# Substitutions at the interface of a HypA minibinder

The starting design is a 92-residue minibinder that lays its first strand along a strand of its target, the clostridial hydrogenase maturation factor HypA. Every complex described here is a computed model, and every binding outcome is a prediction drawn from such models rather than a measurement.

Target sequence: MHETALMYDILRTLEASAEENNIEEITELKLVIGSLSSILPDALRFAFDSFKGSPPLAKDAVLEIEERKPEALCKSCGCSFTIEDPWKFFCPQCGGADIKIDGGEELYIEYYKGRERTVDSKEN

Starting binder: QPPREKEQRLGPHPLPLATGRVRKAMIELILELVNDPDAKEKELTKTVDWHGRPVRATATLRDMIINATADTDLGRLVLSADKREGGVIRPQ

In silico complex, binder last:
Amino acid sequence: MHETALMYDILRTLEASAEENNIEEITELKLVIGSLSSILPDALRFAFDSFKGSPPLAKDAVLEIEERKPEALCKSCGCSFTIEDPWKFFCPQCGGADIKIDGGEELYIEYYKGRERTVDSKEN
Amino acid sequence: QPPREKEQRLGPHPLPLATGRVRKAMIELILELVNDPDAKEKELTKTVDWHGRPVRATATLRDMIINATADTDLGRLVLSADKREGGVIRPQ
């Protein structure tokens, strides 16, 4: 349900952009999702699949998801590491908490692709 | 002639759901509290972007001590605080 509402909001954003850019239907969507968002990629794909074939999505539309995990630097010992679990963020080498965290909070549309409208529709 | 495909890049304009930004801010507040020698008496504030508005997130060490398992950094923080301060019942 959470991911379905998010997908609906994404598709509204795409519909507005597609109209402005003379795009008839969307064939590919690329999302960037930070692991700190708690959004489940499989649930989001399921939601996307339920909207395929309904405007603005083409029946053959595909979803690409890039998951981004936070990268951390321990300023005490210099260890660089990825935060795999959002509840485990202390340094794995020294146990320290002097940690600089970069990324992992992303949630945005990177790009989409779509079929451009033709100007010959009245002749067809 | 069939329609041409074209690509539109929207870039890093955040979607309205801010769950990841809130969680990152909470982690950063926890790290600030752990590194502050006066943390149990101190209220720390960090600005979080919420739907295009700066919002202040405020926490004390007491506000961050909740039911947590020993297998998390939050659980380790609670266990460490309990050892020094006495008296907080914690999950184990």
């Amino acid at each position: 349900m959470h991911e379905t509402a998010l997908m609906y909001d994404i598709l509204r954003t795409l519909e507005a952009s597609a109209e402005e850019n003379n795009i008839e239907e969307i064939t590919e969507l690329k999302l960037v999702i930070g692991s700190l968002s708690s959004i489940l990629p499989d649930a989001l794909r399921f939601a996307f699949d339920s909207f395929k074939g309904s405007p603005p999505l083409a029946k053959d539309a595909v979803l690409e998801i890039e998951e981004r995990k936070p990268e951390a630097l321990c300023k005490s010992c210099g260890c660089s590491f990825t935060i795999e679990d959002p509840w485990k963020f202390f340094c794995p080498q020294c146990g320290g908490a002097d940690i600089k965290i970069d990324g992992g909070e992303e949630l945005y549309i990177e790009y989409y692709k779509g079929r451009e409208r033709t100007v010959d529709s009245k002749e067809n | 002639q069939p329609p041409r495909e074209k690509e539109q890049r929207l870039g890093p304009h955040p979607l309205p759901l801010a769950t990841g930004r809130v969680r990152k801010a909470m982690i950063e507040l926890i790290l600030e509290l752990v590194n502050d020698p006066d943390a149990k008496e101190k209220e720390l504030t960090k600005t979080v972007d919420w739907h295009g508005r700066p919002v202040r997130a405020t926490a004390t060490l007491r506000d961050m001590i909740i039911n947590a398992t020993a297998d998390t950094d939050l659980g380790r923080l609670v266990l460490s605080a309990d050892k020094r301060e006495g008296g907080v019942i914690r999950p184990q």

Binder residues from Arg4 to Gly11 form backbone hydrogen bonds with HypA Glu110, Tyr112, Gly114 and Glu116. In the loop that follows, binder Leu15 rests among the target's Ile10, Leu107, Tyr108 and Ile109. The binder's first helix pairs Lys24 with HypA Glu105 and runs on to the target's aromatic loop of Trp87, Phe89 and Phe90.

Each mutant is compared with its parent, the best design so far. Substitutions are always in the binder, and target residues are marked as such.

## The first strand and the hydrophobic patches

The first mutant has lysine in place of Glu7, which lies against HypA Tyr111 and Lys113, and tyrosine in place of Leu10, which touches HypA Ile109 and Tyr112. The modelled interaction is essentially unchanged, and the parent stays. Lys7 keeps the same neighbours, while Tyr10 also reaches the target's Thr13, Leu14 and Ser17. A wider footprint does not guarantee a better prediction.

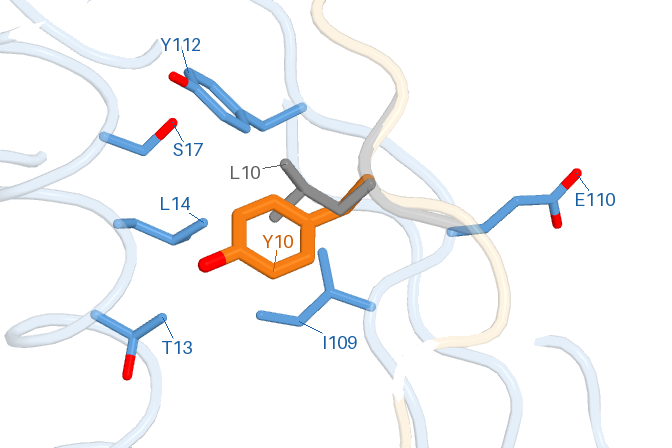
Tyrosine in place of Leu10 near HypA Thr13, Leu14, Ser17 and Tyr112, with the old side chain gray, the new one orange and target residues blue. In every panel, a dashed line is a polar contact in that particular model; some don't hold up in repeat predictions, and the text doesn't count them.

Next come methionine in place of Leu15, glutamine in place of Ile27 and phenylalanine in place of Ile30. The leucine occupies the patch around HypA Leu107, and both helix isoleucines touch HypA Phe89. This mutant underperforms in silico and has no reliable placement on the target. A more flexible side chain at 15 or a polar one at 27 could suit these greasy surfaces poorly.

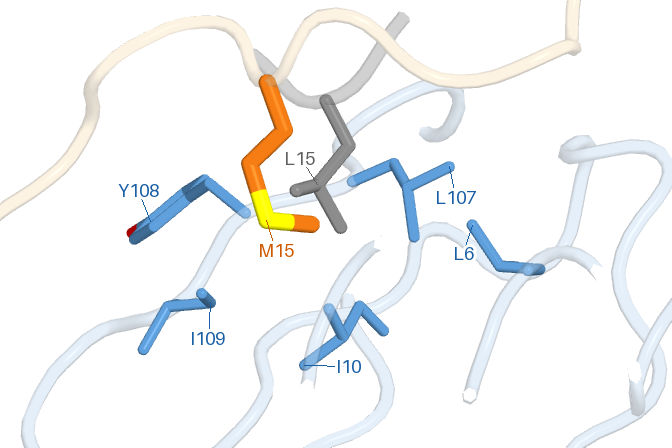
Methionine in place of Leu15, among HypA Leu6, Ile10, Leu107, Tyr108 and Ile109.

Another mutant puts proline in place of Val78, in the fifth strand, and lysine in place of Val88, in the binder's tail. Neither valine has a lasting contact with HypA. The modelled interaction gets much stronger, and this mutant becomes the parent.

Lys88 now lies against HypA Phe90, while Pro78 finds no steady partner. Elsewhere, binder Leu17 trades HypA Leu107 for Leu6, binder Ala18 picks up HypA Leu107, and binder Ile30 leaves HypA Phe89. Lysine's long hydrocarbon stem may reach an aromatic ring that valine cannot, but proline could also help by reshaping the backbone, so the credit belongs to the pair.

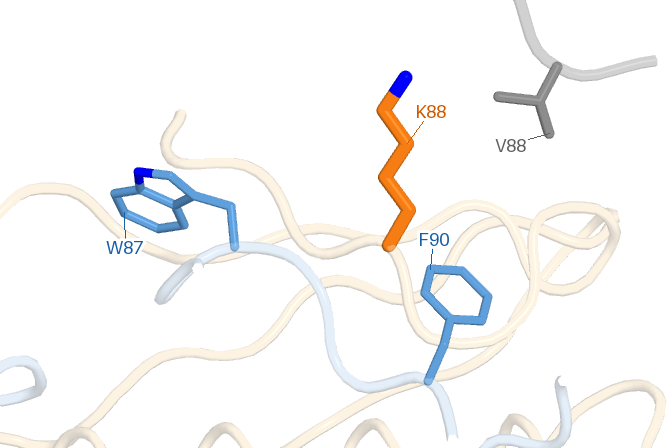
Lysine in place of Val88 near HypA Trp87 and Phe90, with the two binders superimposed.

## The paired strands and the binder's tail

Glutamate in place of Gln8 is combined with glutamate in place of Pro12. The glutamine touches HypA Asn21, Ile23 and Tyr112, and the loop proline rests on HypA Tyr108. In silico, the mutant falls far short of its parent. Glu8 no longer meets HypA Ile23, Glu12 keeps the proline's partner, and binder Lys24 loses a hydrogen bond to the backbone of HypA Ile101. Placing acids against uncharged neighbours may be costly, and removing proline may loosen the loop.

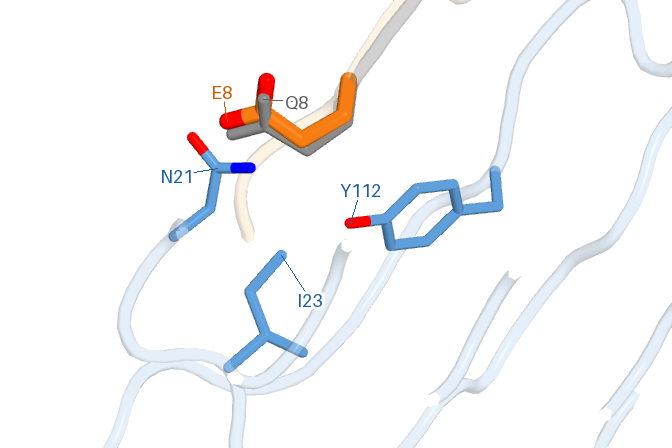
Glutamate in place of Gln8, beside HypA Asn21, Ile23 and Tyr112.

Binder Glu5 hydrogen-bonds to HypA Thr27 and touches HypA Lys113, while the tail's Pro91 sits on HypA Trp87. With glutamine in place of Glu5 and alanine in place of Pro91, the modelled interaction gets much weaker. No dependable binding geometry emerges. Either the lost negative charge near a target lysine or the lost proline ring against tryptophan could be responsible.

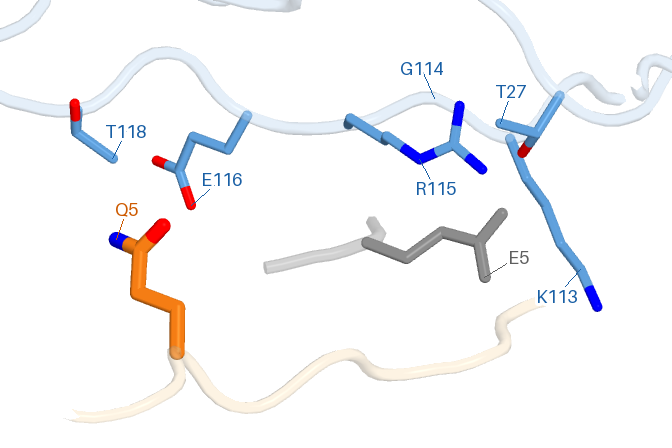
Glutamine in place of Glu5, overlaid on the parent's pose near HypA Thr27 and Lys113.

The next mutant carries methionine in place of both Arg4 and Ile89. The arginine makes a salt bridge and a backbone hydrogen bond with HypA Glu116; the isoleucine bonds to the backbone of HypA Trp87 and touches HypA Phe89. It underperforms heavily in silico, and its position on the target is uncertain. Methionine can supply neither arginine's charge nor isoleucine's branched shape, and either might matter.

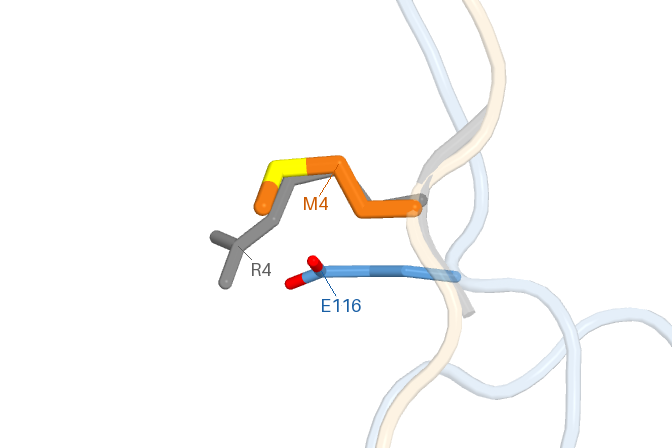
Methionine in place of Arg4, beside HypA Glu116.

Valine in place of Arg9, tyrosine in place of Leu15 and serine in place of Arg23 are tried together. In the parent, Arg9 pairs with HypA Glu110, Leu15 fills its hydrophobic patch, and Arg23 contacts HypA Leu36 and Ser38. The result is a far weaker modelled interaction. Val9 has no steady partner, and Tyr15 touches only HypA Thr13 and Ile109, although Ser23 hydrogen-bonds to both of the arginine's neighbours. The missing salt bridge and a ring too bulky for leucine's site are plausible causes.

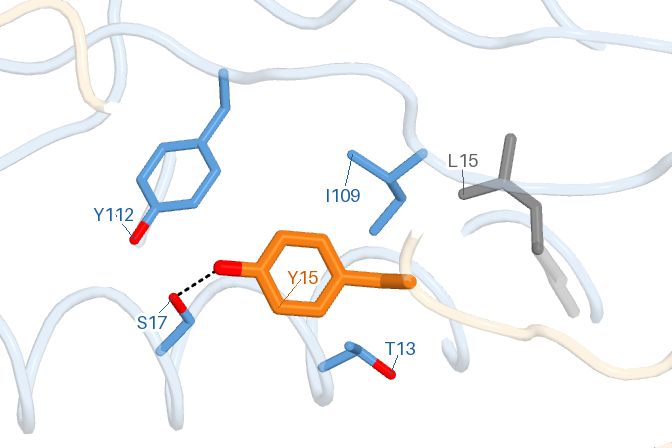
Tyrosine in place of Leu15 near HypA Thr13, Ser17, Ile109 and Tyr112, with the two binders superimposed.

Lysine in place of Glu5, the partner of HypA Thr27, comes with leucine in place of Ala18, a loop residue against HypA Leu107. The parent outperforms this mutant by a wide margin in silico. The model settles on no trustworthy arrangement, so explanations are tentative: Lys5 may repel HypA Lys113, or Leu18 may crowd its site.

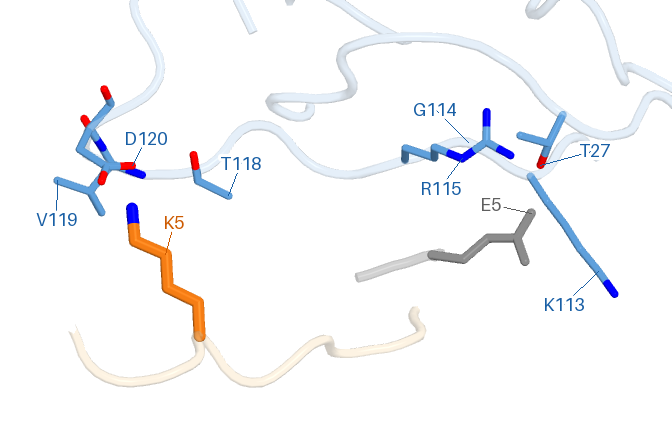
Lysine in place of Glu5, overlaid on the parent's pose near HypA Thr27, Lys113 and Arg115.

Binder Arg9 touches HypA Tyr111 besides forming its salt bridge, and the tail's Gly87 shares a backbone hydrogen bond with HypA Phe89. Tyrosine in place of Arg9 and serine in place of Gly87 make the modelled interaction much weaker. The new contacts cannot be read with confidence. Tyrosine lacks the charge to pair with HypA Glu110, and serine may resist a backbone shape that glycine adopts easily.

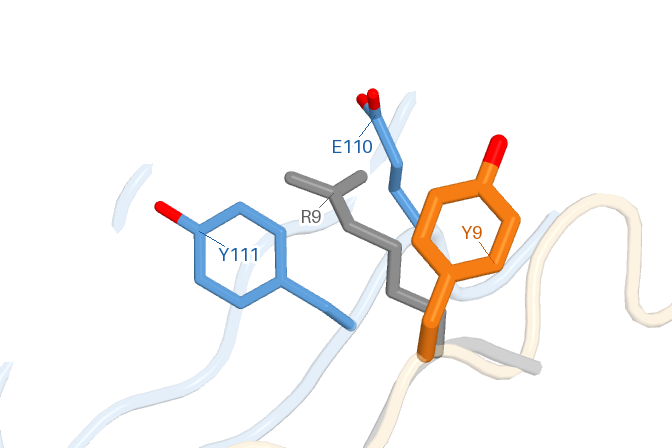
Tyrosine in place of Arg9, beside HypA Glu110 and Tyr111.

A further mutant has arginine in place of Lys6, serine in place of Ala18 and isoleucine in place of Thr60. Lys6 forms a salt bridge with HypA Glu116 and also contacts the target's Asn21, Ile23 and Gly114. Ala18 touches HypA Leu107, and Thr60, in the third strand, has no regular target contact. The mutant outperforms its parent in silico, and all three substitutions are carried forward.

Arg6 keeps the salt bridge and the backbone bond to HypA Gly114 but gives up HypA Asn21 and Ile23. Ser18 stays on HypA Leu107, and Ile60 gains no partner. These contacts do not explain the improvement.

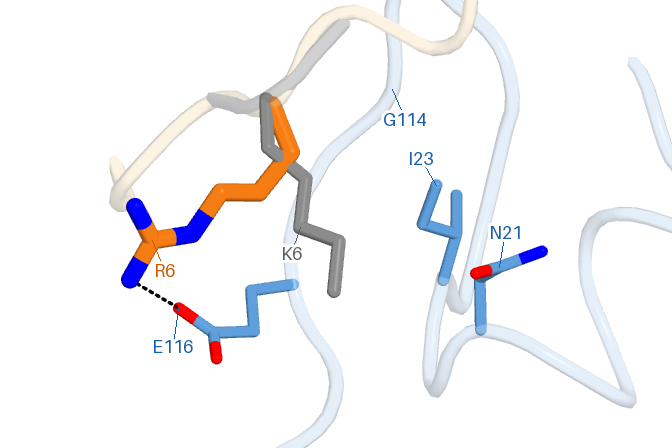
Arginine in place of Lys6, with HypA Asn21, Ile23, Gly114 and Glu116.

On this parent, aspartate in place of Glu5 shortens the acid at HypA Thr27, and lysine in place of Glu7 reverses the charge beside HypA Tyr111 and Lys113. The two designs come out about level in silico, so the parent is kept. Asp5 preserves the hydrogen bond and also touches HypA Gly114, while Lys7 retains both neighbours. Position 5 seems to accept a shorter acid, and position 7 again appears to tolerate either charge.

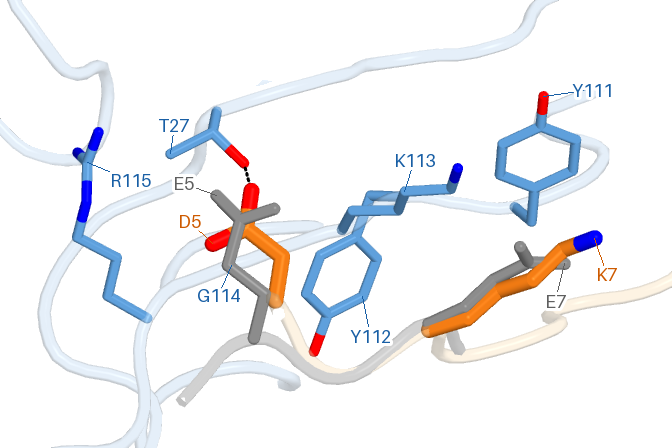
Aspartate in place of Glu5 and lysine in place of Glu7, near HypA Thr27, Tyr111, Lys113 and Gly114.

## The helix, the first strand and the loop between them

Phenylalanine in place of His13 is joined by alanine in place of both Arg21 and Lys24. His13 only grazes HypA Leu107 and Tyr108. Both basic residues meet HypA Glu105, with Lys24 forming the salt bridge and also lying along HypA Leu36 and Ile101. The modelled interaction weakens sharply, leaving no convincing pose. Stripping the positive charges that face the target's glutamate is a likely contributor, though Phe13 cannot be excluded.

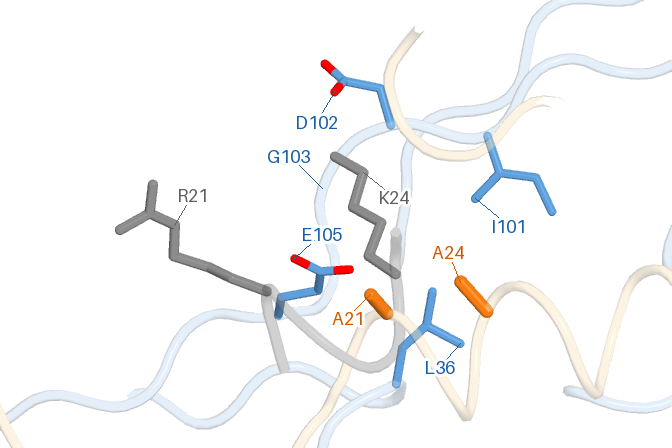
Alanine in place of Arg21 and Lys24, near HypA Leu36, Ile101 and Glu105.

The next combination is phenylalanine in place of Gln8, arginine in place of Leu31 and arginine in place of Pro91. The glutamine sits by HypA Asn21, Ile23 and Tyr112, the leucine on HypA Phe89 and Ile99, and the proline on HypA Trp87. This mutant greatly underperforms in silico, and where it would sit is unclear. A charge in leucine's hydrophobic site looks unfavorable, but any of the three could contribute.

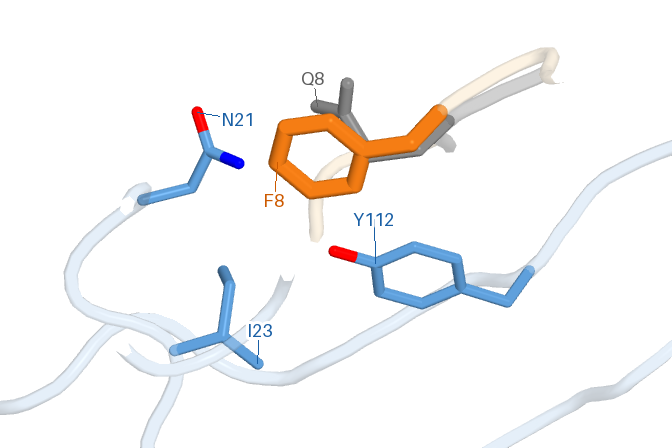
Phenylalanine in place of Gln8, beside HypA Asn21, Ile23 and Tyr112.

Glycine in place of Arg4, the partner of HypA Glu116, accompanies isoleucine in place of Leu15, which spans HypA Leu6, Ile10 and Leu107 to Ile109. The modelled interaction gets far weaker. Gly4 keeps the backbone hydrogen bond without the salt bridge. Ile15 loses the target's Leu6 and Ile109, along with the backbone bond to HypA Leu107. That suggests shape matters at position 15 as well as hydrophobicity, although its effect cannot be separated from the lost charge.

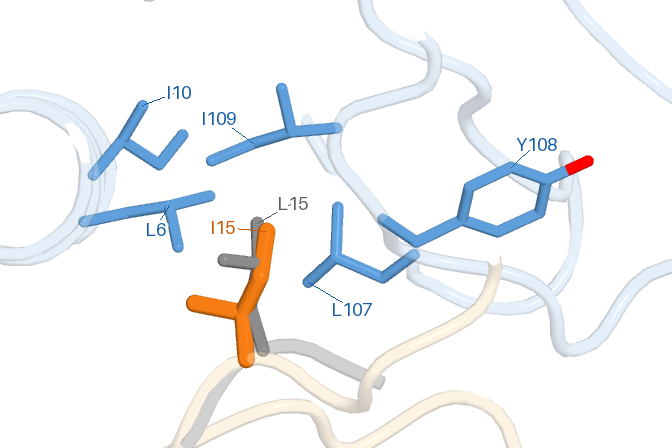
Isoleucine in place of Leu15, among HypA Leu6, Ile10, Leu107, Tyr108 and Ile109.

## The target's loops and their binder partners

Here the substitutions are alanine in place of Glu5, leucine in place of Gly86 and methionine in place of Gly87. Glu5 bonds to HypA Thr27, Gly86 brushes HypA Phe90 and Ala97, and Gly87 pairs with the backbone of HypA Phe89. Performance in silico drops steeply. Ala5 loses its hydrogen bond, Leu86 finds HypA Trp87, and Met87 holds no steady contact. Binder Lys88 leaves HypA Phe90, and binder Ile89 loses its backbone bond to HypA Trp87, so the added bulk may disturb the tail's alignment.

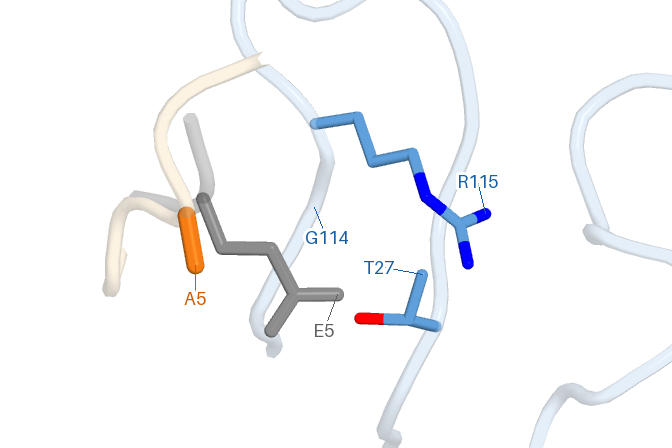
Alanine in place of Glu5, near HypA Thr27, Gly114 and Arg115.

Another mutant places alanine in place of Asn35, isoleucine in place of Gly87 and arginine in place of Pro91. The helix asparagine bonds to the backbone of HypA Ala97, while the two tail residues meet HypA Phe89 and Trp87. Again the modelled interaction is much weaker. Ala35 still touches HypA Asp98 and Ile87 touches HypA Phe89, but both hydrogen bonds are gone, and Arg91 merely skims HypA Ser38. Simple packing may be a poor exchange for those bonds and the proline's contact.

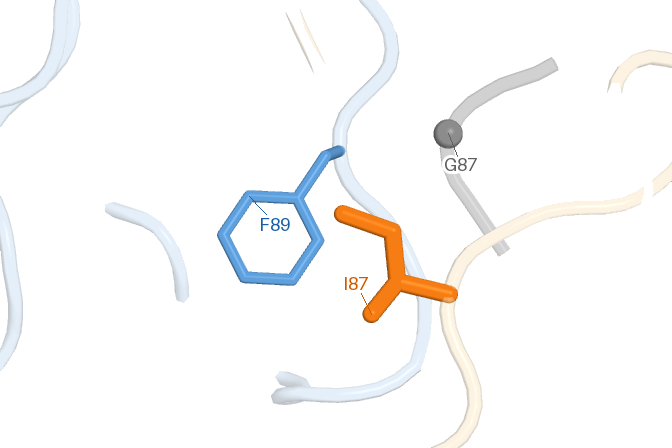
Isoleucine in place of Gly87 beside HypA Phe89, with the two binders superimposed.

Tyrosine in place of Glu7 is tested with alanine in place of Arg23 and glutamine in place of Lys24. Glu7 lies on HypA Tyr111 and Lys113, Arg23 on HypA Ser38, and Lys24 pairs with HypA Glu105. The mutant underperforms severely in silico, with no well-defined complex. Glutamine, like alanine earlier, cannot make the salt bridge at position 24, which may account for part of both losses.

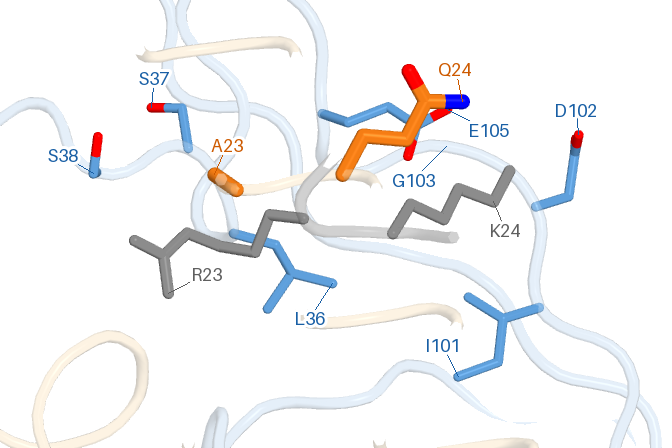
Glutamine in place of Lys24 and alanine in place of Arg23, near HypA Leu36, Ser38, Ile101 and Glu105.

## The whole interface

The best design carries arginine in place of Lys6, serine in place of Ala18, isoleucine in place of Thr60, proline in place of Val78 and lysine in place of Val88. It far outperforms the starting design in silico, and its interface is predicted with confidence.

Final binder: QPPREREQRLGPHPLPLSTGRVRKAMIELILELVNDPDAKEKELTKTVDWHGRPVRATAILRDMIINATADTDLGRLPLSADKREGGKIRPQ

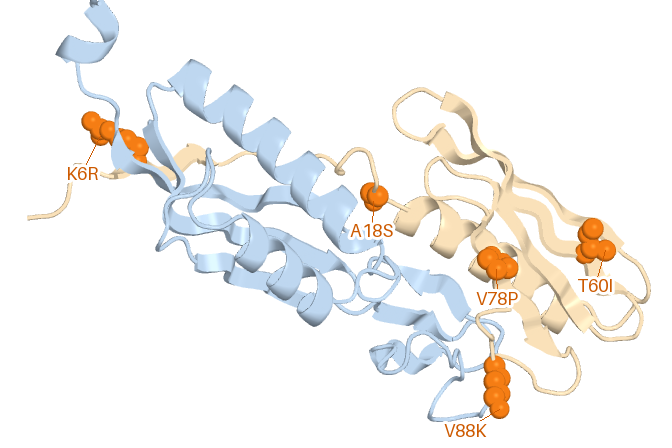
The final complex, with HypA pale blue, the binder pale orange and side chains that differ from the start as orange spheres.

Every mutant combines substitutions, so preferences at single positions remain inferences. Along the target's strand, the predictions favor backbone pairing supported by matched charges: basic residues at binder positions 4 and 6 for HypA Glu116, arginine at 9 for HypA Glu110, and an acid at 5 for HypA Thr27. Lysine at 7 and tyrosine at 10 are tolerated without evident gain.

In the loop and helix, they favor leucine at 15, a small residue at 18, lysine at 24 facing HypA Glu105, and hydrophobic side chains at 27 and 31 against HypA Phe89. At the target's aromatic loop, they favor a binder tail with Gly87, Lys88, Ile89 and Pro91, accompanied by Pro78 in the fifth strand.

The models argue against removing the salt bridges, swapping Leu15 even for a similar hydrophobic residue, introducing charges at positions 8, 12, 31 or 91, and adding a side chain at position 87.